Designing a minibinder against an OmpA-like domain-containing protein

The target is an OmpA-like domain-containing protein from an Acidobacteriota bacterium.

Target sequence: MENIKLTIATLCIILIWAGHSFAQNPPKFDEFGDVNCEDEMARLDNLAVQLQTDPGTVGHIIVYGGRFGRRGEARARASRIKTYLVKTRGVDASRILTIDGGYRENLAVEIWMWPRSVGVPKASPTVELKDVRFKKGKIKKRDYYHCGEMY

Starting binder sequence: MRRIRFKSRSGRRLGRFLSGIILDALRKHGRLSEEVIERIMAPVRRRSSDESDIRAVRAFLRALA

In silico complex, binder last:
């Protein structure tokens, strides 16, 4: 029951909603934090489908490290995302471009799907490097594998 | 309507399965005719008995067409 209402409400909201800018540049395609792998894959699948329906577009993946995250976590996440789209879903590698977003309070991913002619979206960090407090320890190899490998 | 999200594990598996089928169909046919949409809907119906989910999936496929 609740899942049905959420699905319908999401469908009603997605097409029009509120995050749309009326400027010439297309609005942000998606944004999410450190979601689980299944949620991430679902969002990436939506992007893959839309890239297929709009062949002149590029998916720009801006990844932000968290203020209290591990060093290198944003680069690893960007690599995992691109690997899934290219290797698992067959998206042309030239249509997925990753961007170092700098830092925010929490690890975050922005997806912008823009026509090639529009150019490259700009990152919007909110935390300066000097204010980042990296956790100790290395990023574990298992956490960097693309989500498609898990299934 | 540009995307579908499922909260349950079974629904998320259906979503990943559906994504693969949609991508294959778009690459093969260029767009999703009503005939192709109904072919995609057969395995969806076998995996879900929830009519509102089935209606939402069909609506999503038509929006892609």
């Amino acid at each position: 029951m609740e899942n049905i209402k959420l699905t319908i409400a999401t469908l009603c909201i997605i097409l029009i909603w509120a995050g749309h800018s009326f400027a010439q540049n297309p609005p942000k395609f998606d944004e999410f934090g450190d979601v689980n792998c299944e949620d991430e894959m679902a969002r990436l699948d939506n992007l893959a489908v839309q890239l297929q329906t709009d062949p002149g577009t590029v998916g720009h993946i801006i990844v932000y490290g968290g203020r209290f995250g591990r060093r290198g976590e944003a680069r690893a996440r960007a690599s995992r995302i691109k690997t899934y789209l290219v290797k698992t879903r067959g998206v042309d590698a030239s249509r997925i471009l990753t961007i170092d977003g700098g830092y925010r309070e929490n690890l975050a991913v922005e997806i912008w799907m823009w026509p090639r002619s529009v150019g490259v979206p700009k990152a919007s960090p909110t935390v300066e490097l000097k204010d980042v407090r990296f956790k100790k320890g290395k990023i574990k190899k298992r956490d960097y594998y693309h989500c498609g490998e898990m299934y | 309507m540009r995307r579908i999200r499922f909260k349950s594990r079974s629904g998320r598996r259906l979503g990943r399965f559906l994504s693969g089928i949609i991508l294959d169909a778009l690459r093969k046919h260029g767009r999703l005719s009503e005939e192709v949409i109904e072919r995609i809907m057969a395995p969806v119906r076998r995996r879900s008995s929830d009519e509102s989910d089935i209606r939402a999936v069909r609506a999503f496929l038509r929006a892609l067409a």

Nothing here was tested at the bench; every structure and every effect on binding is a model's prediction.

1. What happens when the binder takes M1Q at its N-terminus and G15Q in helix 1? Result: a predicted gain, and the pair becomes the running best. Neither old residue holds a steady contact. Q1 only grazes target Q50, but Q15 rests against target A42 and hydrogen-bonds to its backbone and to target N46. Binder R3 also settles against target F29, and the backbone of binder I4 bonds to N46. An amide reaching polar partners that glycine cannot is a plausible cause, though the two changes are not tested apart.

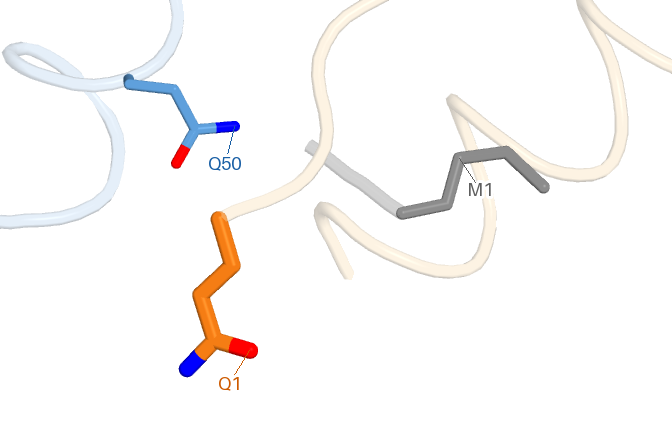
M1Q near target Q50, with the old binder laid onto the new pose; in close-ups the old side chain is gray, the new one orange and target residues blue. Dashes in these pictures mark polar contacts in a single prediction; the text goes by what most predictions agree on, which may be fewer bonds.

2. How does L64M, near the end of the binder's helix 3, compare? Result: it is computed to be unfavorable and is dropped. Both side chains lie against target V49, but the binder's pose shifts. Branched leucine may seat itself on this hydrophobic spot better than the more flexible methionine.

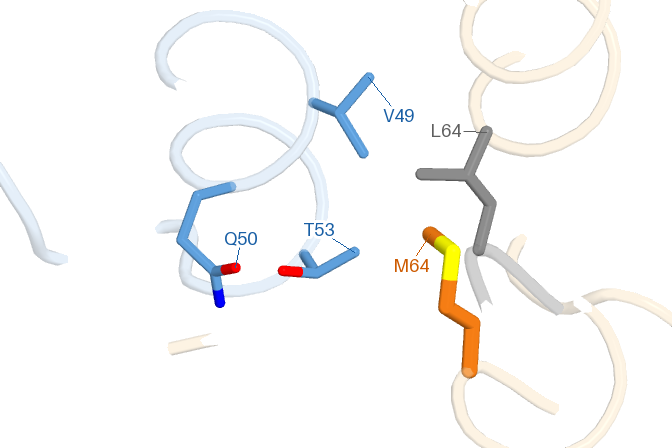
L64M with target V49, Q50 and T53.

3. What does one added hydroxyl do, with F60Y in helix 3? Result: a large predicted gain, making this the running best. F60 brushes target N46 and V49; Y60 does the same and also reaches target Q50, while binder R2 now leans on Q50. The hydroxyl may suit this polar edge, but such light contacts do not fully explain so large an effect.

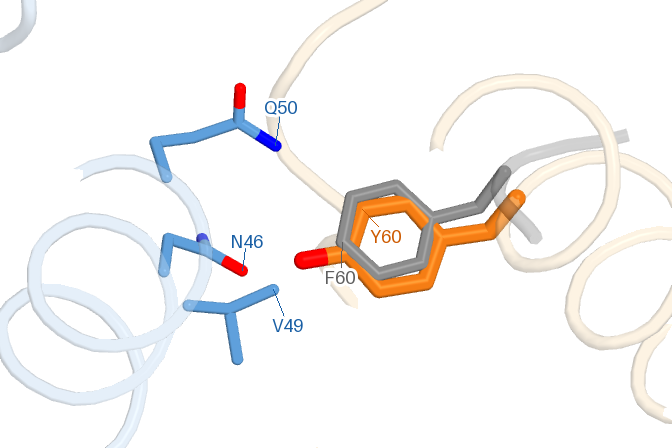
F60Y with target N46, V49 and Q50.

4. What about R2P in the binder's N-terminal loop? Result: the score is essentially level, so R2 stays. Arginine lies against target Q50, hydrogen-bonds to it through side chain and backbone, and forms a salt bridge with target D54. Proline keeps only the packing. Binder R3 also loses its packing against target D30, but moves away from the like charge of target R43. Either the lost bonds matter little or the effects cancel.

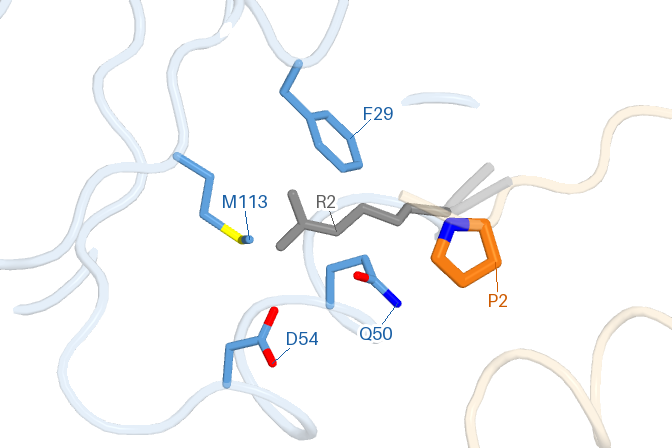
R2P with target F29, Q50, D54 and M113.

5. How do R13W and L23E fare together in helix 1? Result: they are far inferior by the score and are discarded. The model cannot place this variant reliably, so its contacts are unknown. In the running best, R13 only skims target E38, whereas L23 nestles among target A48, V49, Q52 and R89. Putting a carboxylate into that snug site is the likelier problem, although the tryptophan may contribute.

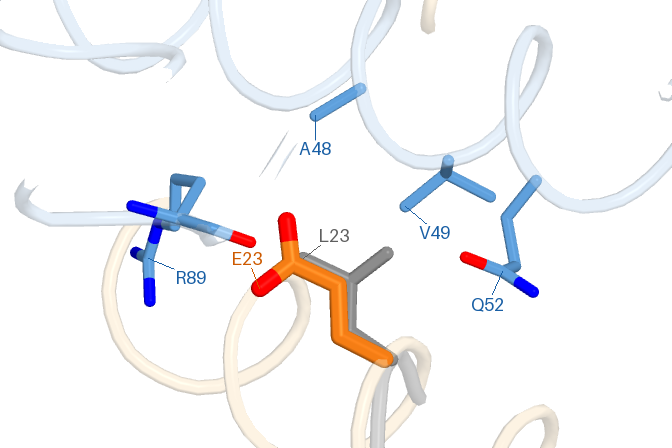
L23E laid onto the earlier design's pose, with target A48, V49, Q52 and R89.

6. And L23I in helix 1 with L64A in helix 3? Result: a large predicted loss, so both leucines remain. I23 keeps target V49 and R89 but gives up A48 and Q52. A64 merely grazes target V49 and T53, where leucine pressed against V49. Binder L26 also loses T53, and the backbone bond from binder R2 to target Q50 goes. Both changes thin the packing around V49, suggesting that shape and reach matter as well as hydrophobicity, but their shares cannot be separated.

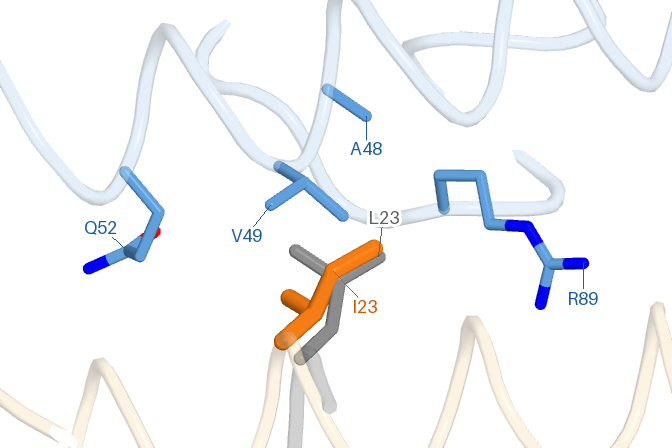
L23I with target A48, V49, Q52 and R89.

7. What if the loop arginine is trimmed to a methyl group, with R2A? Result: no appreciable predicted change, and the running best stands. A2 retains the backbone hydrogen bond to target Q50 but none of arginine's side-chain contacts. Binder Q1 moves against target Q50 and M113, perhaps compensating, and binder R3 shifts as in trial 4. The salt bridge to target D54 again looks dispensable.

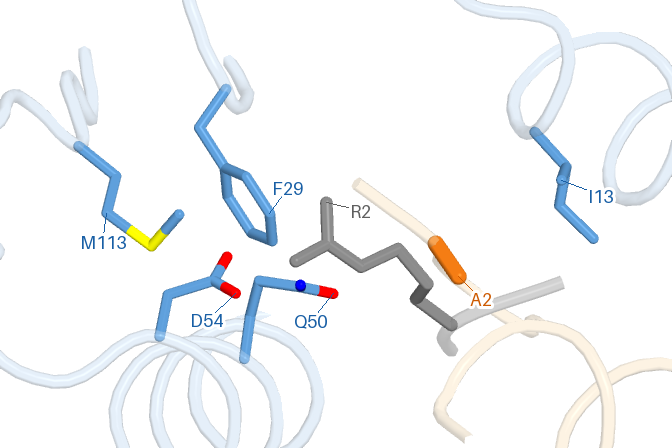
R2A with target I13, F29, Q50, D54 and M113.

8. How does an amide do at the same position, with R2N? Result: it is inferior by the score and is not kept. N2 makes only glancing contact with target Q50, and binder R3 shifts as before. Losing arginine is an unlikely explanation, since proline and alanine are tolerated. Each of those keeps some hold on Q50, by packing or through the backbone, and asparagine may suffer for keeping neither.

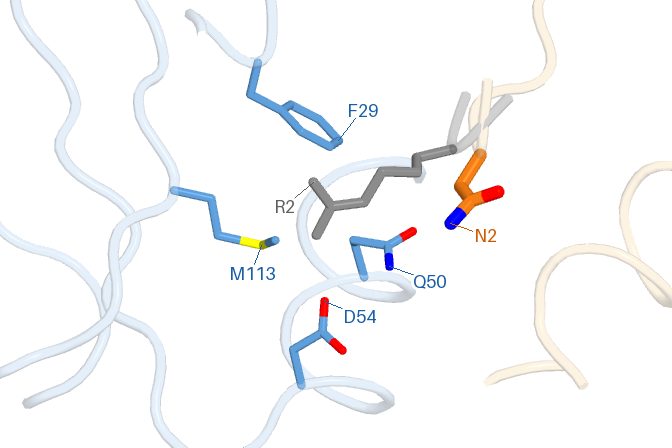
R2N with target F29, Q50, D54 and M113.

9. What follows from I4V in the N-terminal loop and S19A in helix 1? Result: the pair is computed to be strongly unfavorable and is set aside. V4 preserves the backbone bond to target N46. A19 still sits against target D45 but lacks the hydroxyl that hydrogen-bonded to it. New contacts, binder R5 with target D30 and binder R16 with target Y151, do not make up the difference. Depriving a covered carboxylate of its partner is the probable cost, though S19A is not tested alone.

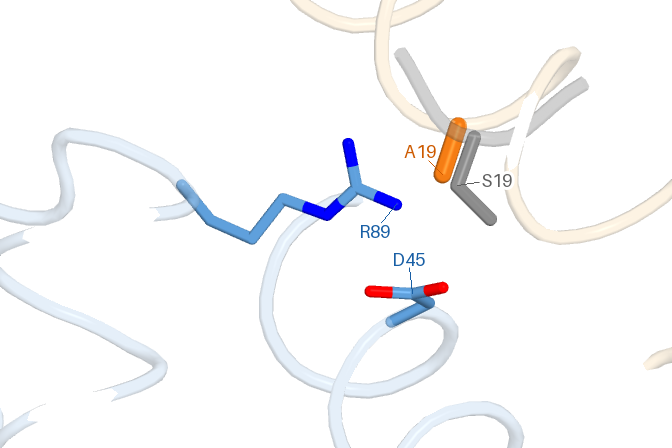
S19A with target D45 and R89.

10. What happens with Y60S, which keeps a hydroxyl in helix 3 and removes the ring? Result: a large predicted loss, so Y60 stays. Serine makes no steady contact, while tyrosine brushed target N46, V49 and Q50. Binder R2 also loses its packing and backbone bond to Q50. Taken with trial 3, this suggests that the hydroxyl helps when a ring carries it to the target; the ring may also support the binder's fold.

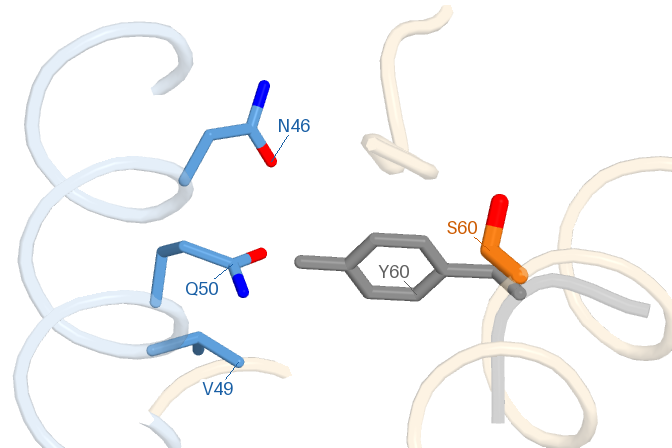
Y60S with target N46, V49 and Q50.

11. How about R27S, toward the end of helix 1? Result: it is computed to be unfavorable, and arginine is retained. R27 lies along target Q52 and hydrogen-bonds to it and to the backbone of target R89 and G90. Serine only just reaches Q52, and binder R16 gains a contact with target Y151. A long side chain with several donors seems suited to the backbone carbonyls where this target helix ends.

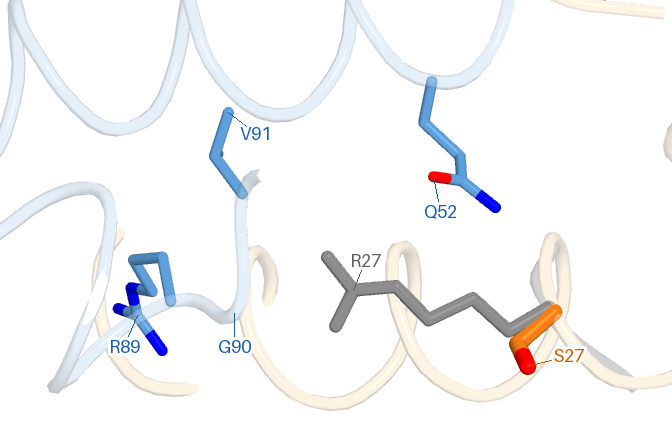
R27S with target Q52, R89, G90 and V91.

12. What do G20Y and L26N do together in helix 1? Result: the variant is far inferior by the score and is dropped. No reliable pose emerges, so only the old contacts can guide us. G20 sits just within reach of target R89, and L26 rests on target Q52 and T53. Tyrosine might crowd the interface, asparagine might forfeit the nonpolar packing, or both.

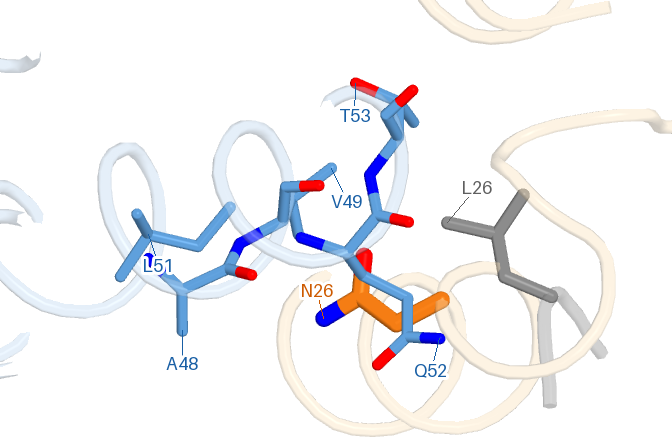
L26N laid onto the earlier design's pose, with target A48, V49, L51, Q52 and T53.

13. What about K7D in the binder's N-terminal loop and P43K in its helix 2? Result: the pair is computed to be favorable and becomes the running best. Neither position touches the target steadily, before or after, so the contacts offer no explanation. Replacing proline could steady helix 2, and aspartate could temper a very basic stretch of the binder, but both ideas are conjecture.

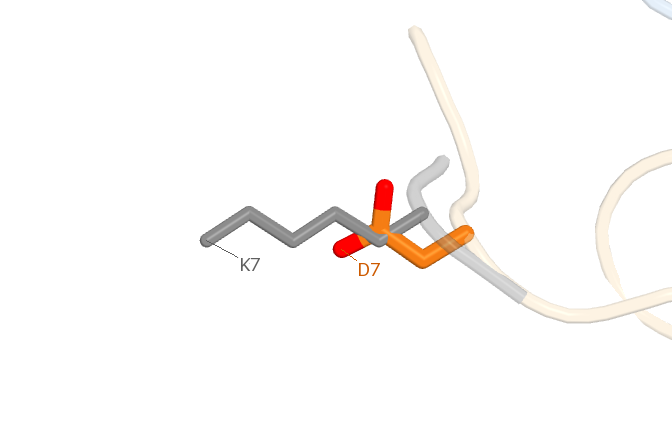
K7D, with no target residue close enough to be drawn.

14. How does I54L in the binder's helix 3 fare? Result: neither a predicted gain nor a loss, and I54 remains. Neither isomer makes steady contact with the target. Binder R27 stops packing against target G90, at no evident cost. This position appears to accept either hydrophobic shape.

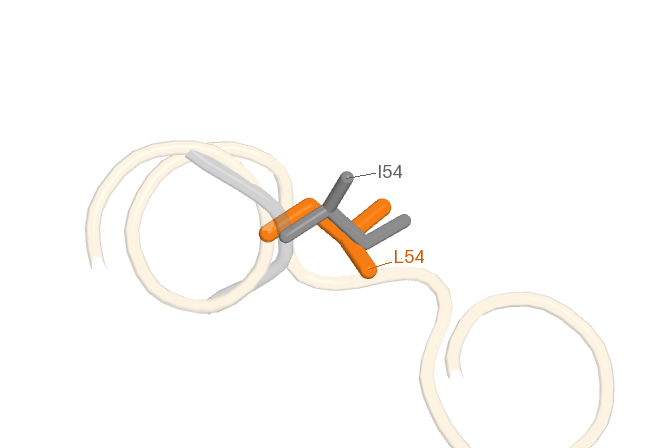
I54L, with no target residue close enough to be drawn.

15. What if R2P is paired with I4L in the same loop? Result: it is about even by the score and is not adopted. In the current running best, R2 lies against target F29 and Q50 and bonds to Q50 through its backbone; P2 only grazes Q50, though binder Q1 moves against it. Binder R3 and R16 move away from the like charges of target R43 and R89. L4 keeps the bond to target N46, as expected for a backbone interaction.

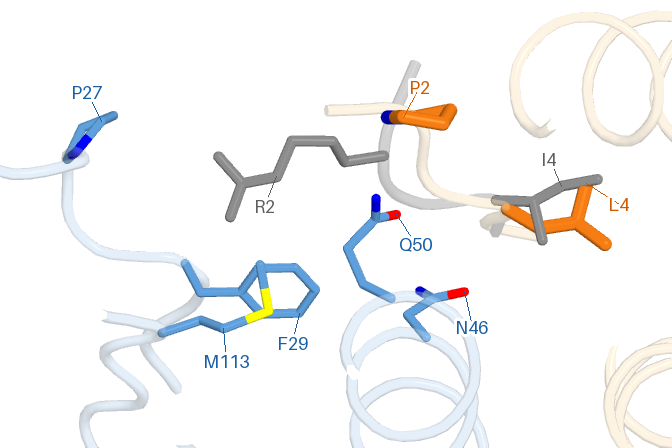
R2P and I4L with target P27, F29, N46, Q50 and M113.

16. And R2P with V57I in helix 3? Result: the prediction hardly moves, leaving the running best in place. P2 rests on target Q50 but loses the backbone bond and target F29, while binder R3 again leaves target R43. Binder position 57 has no steady target contact with either residue, and the extra carbon seems tolerated.

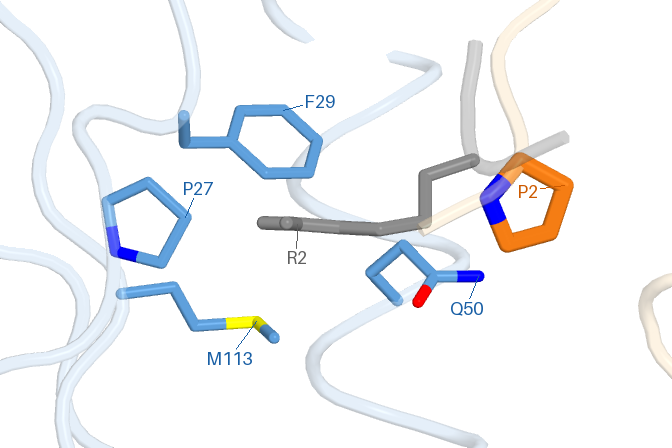
R2P with target P27, F29, Q50 and M113.

17. What comes of combining R2P in the loop with I54L in helix 3? Result: the computed outcome is much the same as the running best, so neither is kept. P2 and binder R3 behave as in trial 16, and L54 stays clear of the target. Two changes that were each neutral earlier remain neutral together.

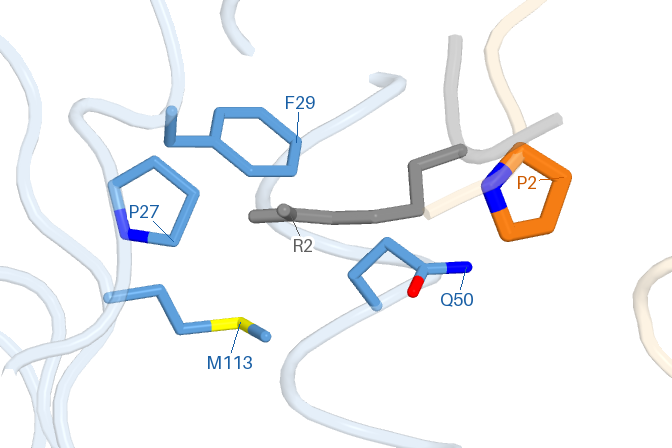
R2P with target P27, F29, Q50 and M113.

18. What does R5T do in the N-terminal loop? Result: it is on a par by the score, and R5 stays. Arginine forms a salt bridge with target D39 but also sits near the positive target R43; threonine makes no steady contact. Attraction and repulsion may roughly cancel here.

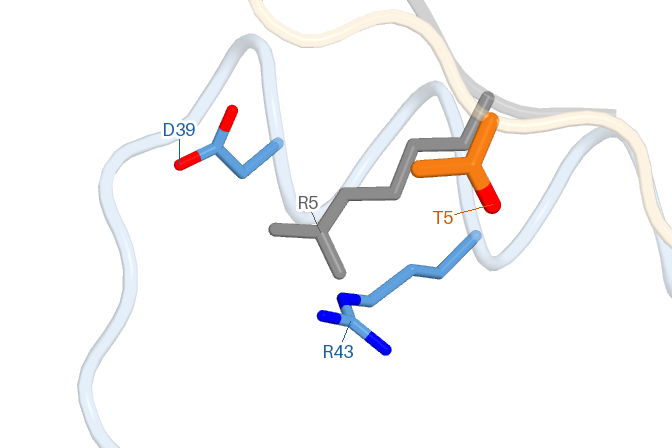
R5T with target D39 and R43.

19. How do R27H in helix 1 and Y60W in helix 3 compare? Result: a large predicted loss, and neither is carried forward. H27 only brushes target Q52, losing arginine's hydrogen bonds to Q52, R89 and G90. W60 presses against target V49 but gives up tyrosine's light contacts with N46 and Q50. Added contacts from binder R9 and R13 to target E38, and binder R12 to target A42, do not compensate. Trial 11 makes the loss of R27 a likely contributor, though tryptophan may add to the cost.

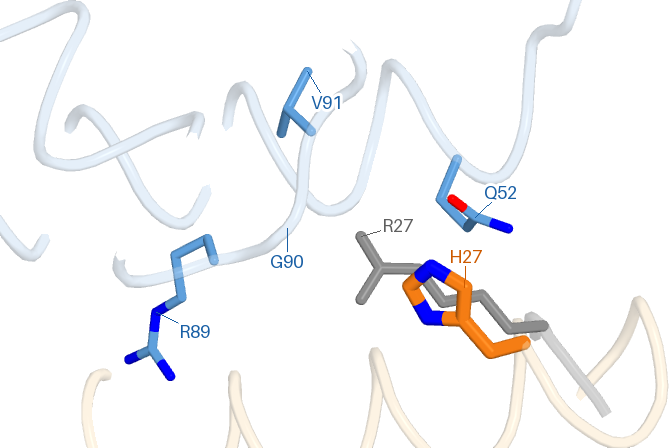
R27H with target Q52, R89, G90 and V91.

The best design overall comes from trial 13 and carries M1Q, K7D, G15Q, P43K and F60Y. It is far superior to the start by the score, and its interface is predicted with confidence.

Final binder sequence: QRRIRFDSRSGRRLQRFLSGIILDALRKHGRLSEEVIERIMAKVRRRSSDESDIRAVRAYLRALA

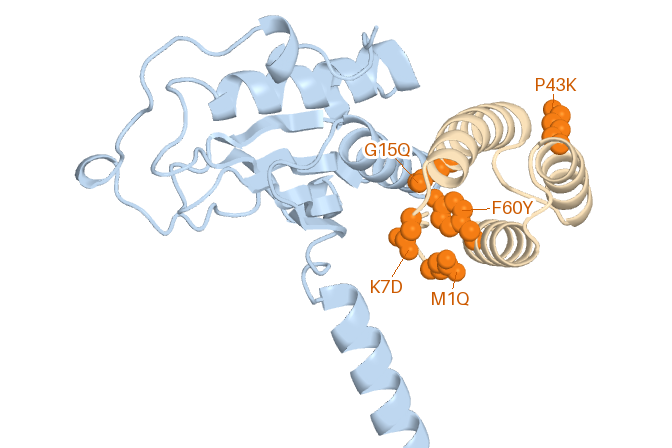
The final complex, with the target pale blue, the binder pale orange and the side chains that differ from the start as orange spheres.

What does this target want from a binder? The predictions favor hydrophobic packing around target V49, Q52 and T53, supplied by binder I22, L23, L26 and L64. Beside that patch they favor well-placed hydrogen bonds: a small hydroxyl at binder 19 for target D45, glutamine at 15 for target A42 and N46, and arginine at 27 for target Q52 and the R89–G90 backbone. The evidence for binder 15, 19, 23 and 26 comes only from paired changes, and I22 is never varied. At binder 60, tyrosine does best among the residues tried.

Binder R3 pairs with target D30, R9 and R12 pair with target E38, and R16 lies against target M41, but their importance is untested. Binder positions 2 and 5 can give up arginine at little predicted cost. The predictions disfavor asparagine at 2, methionine at 64, serine at 27 or 60 and, less certainly, charged or smaller side chains in place of the interface leucines, loss of the hydroxyl at 19, and bulk at 20.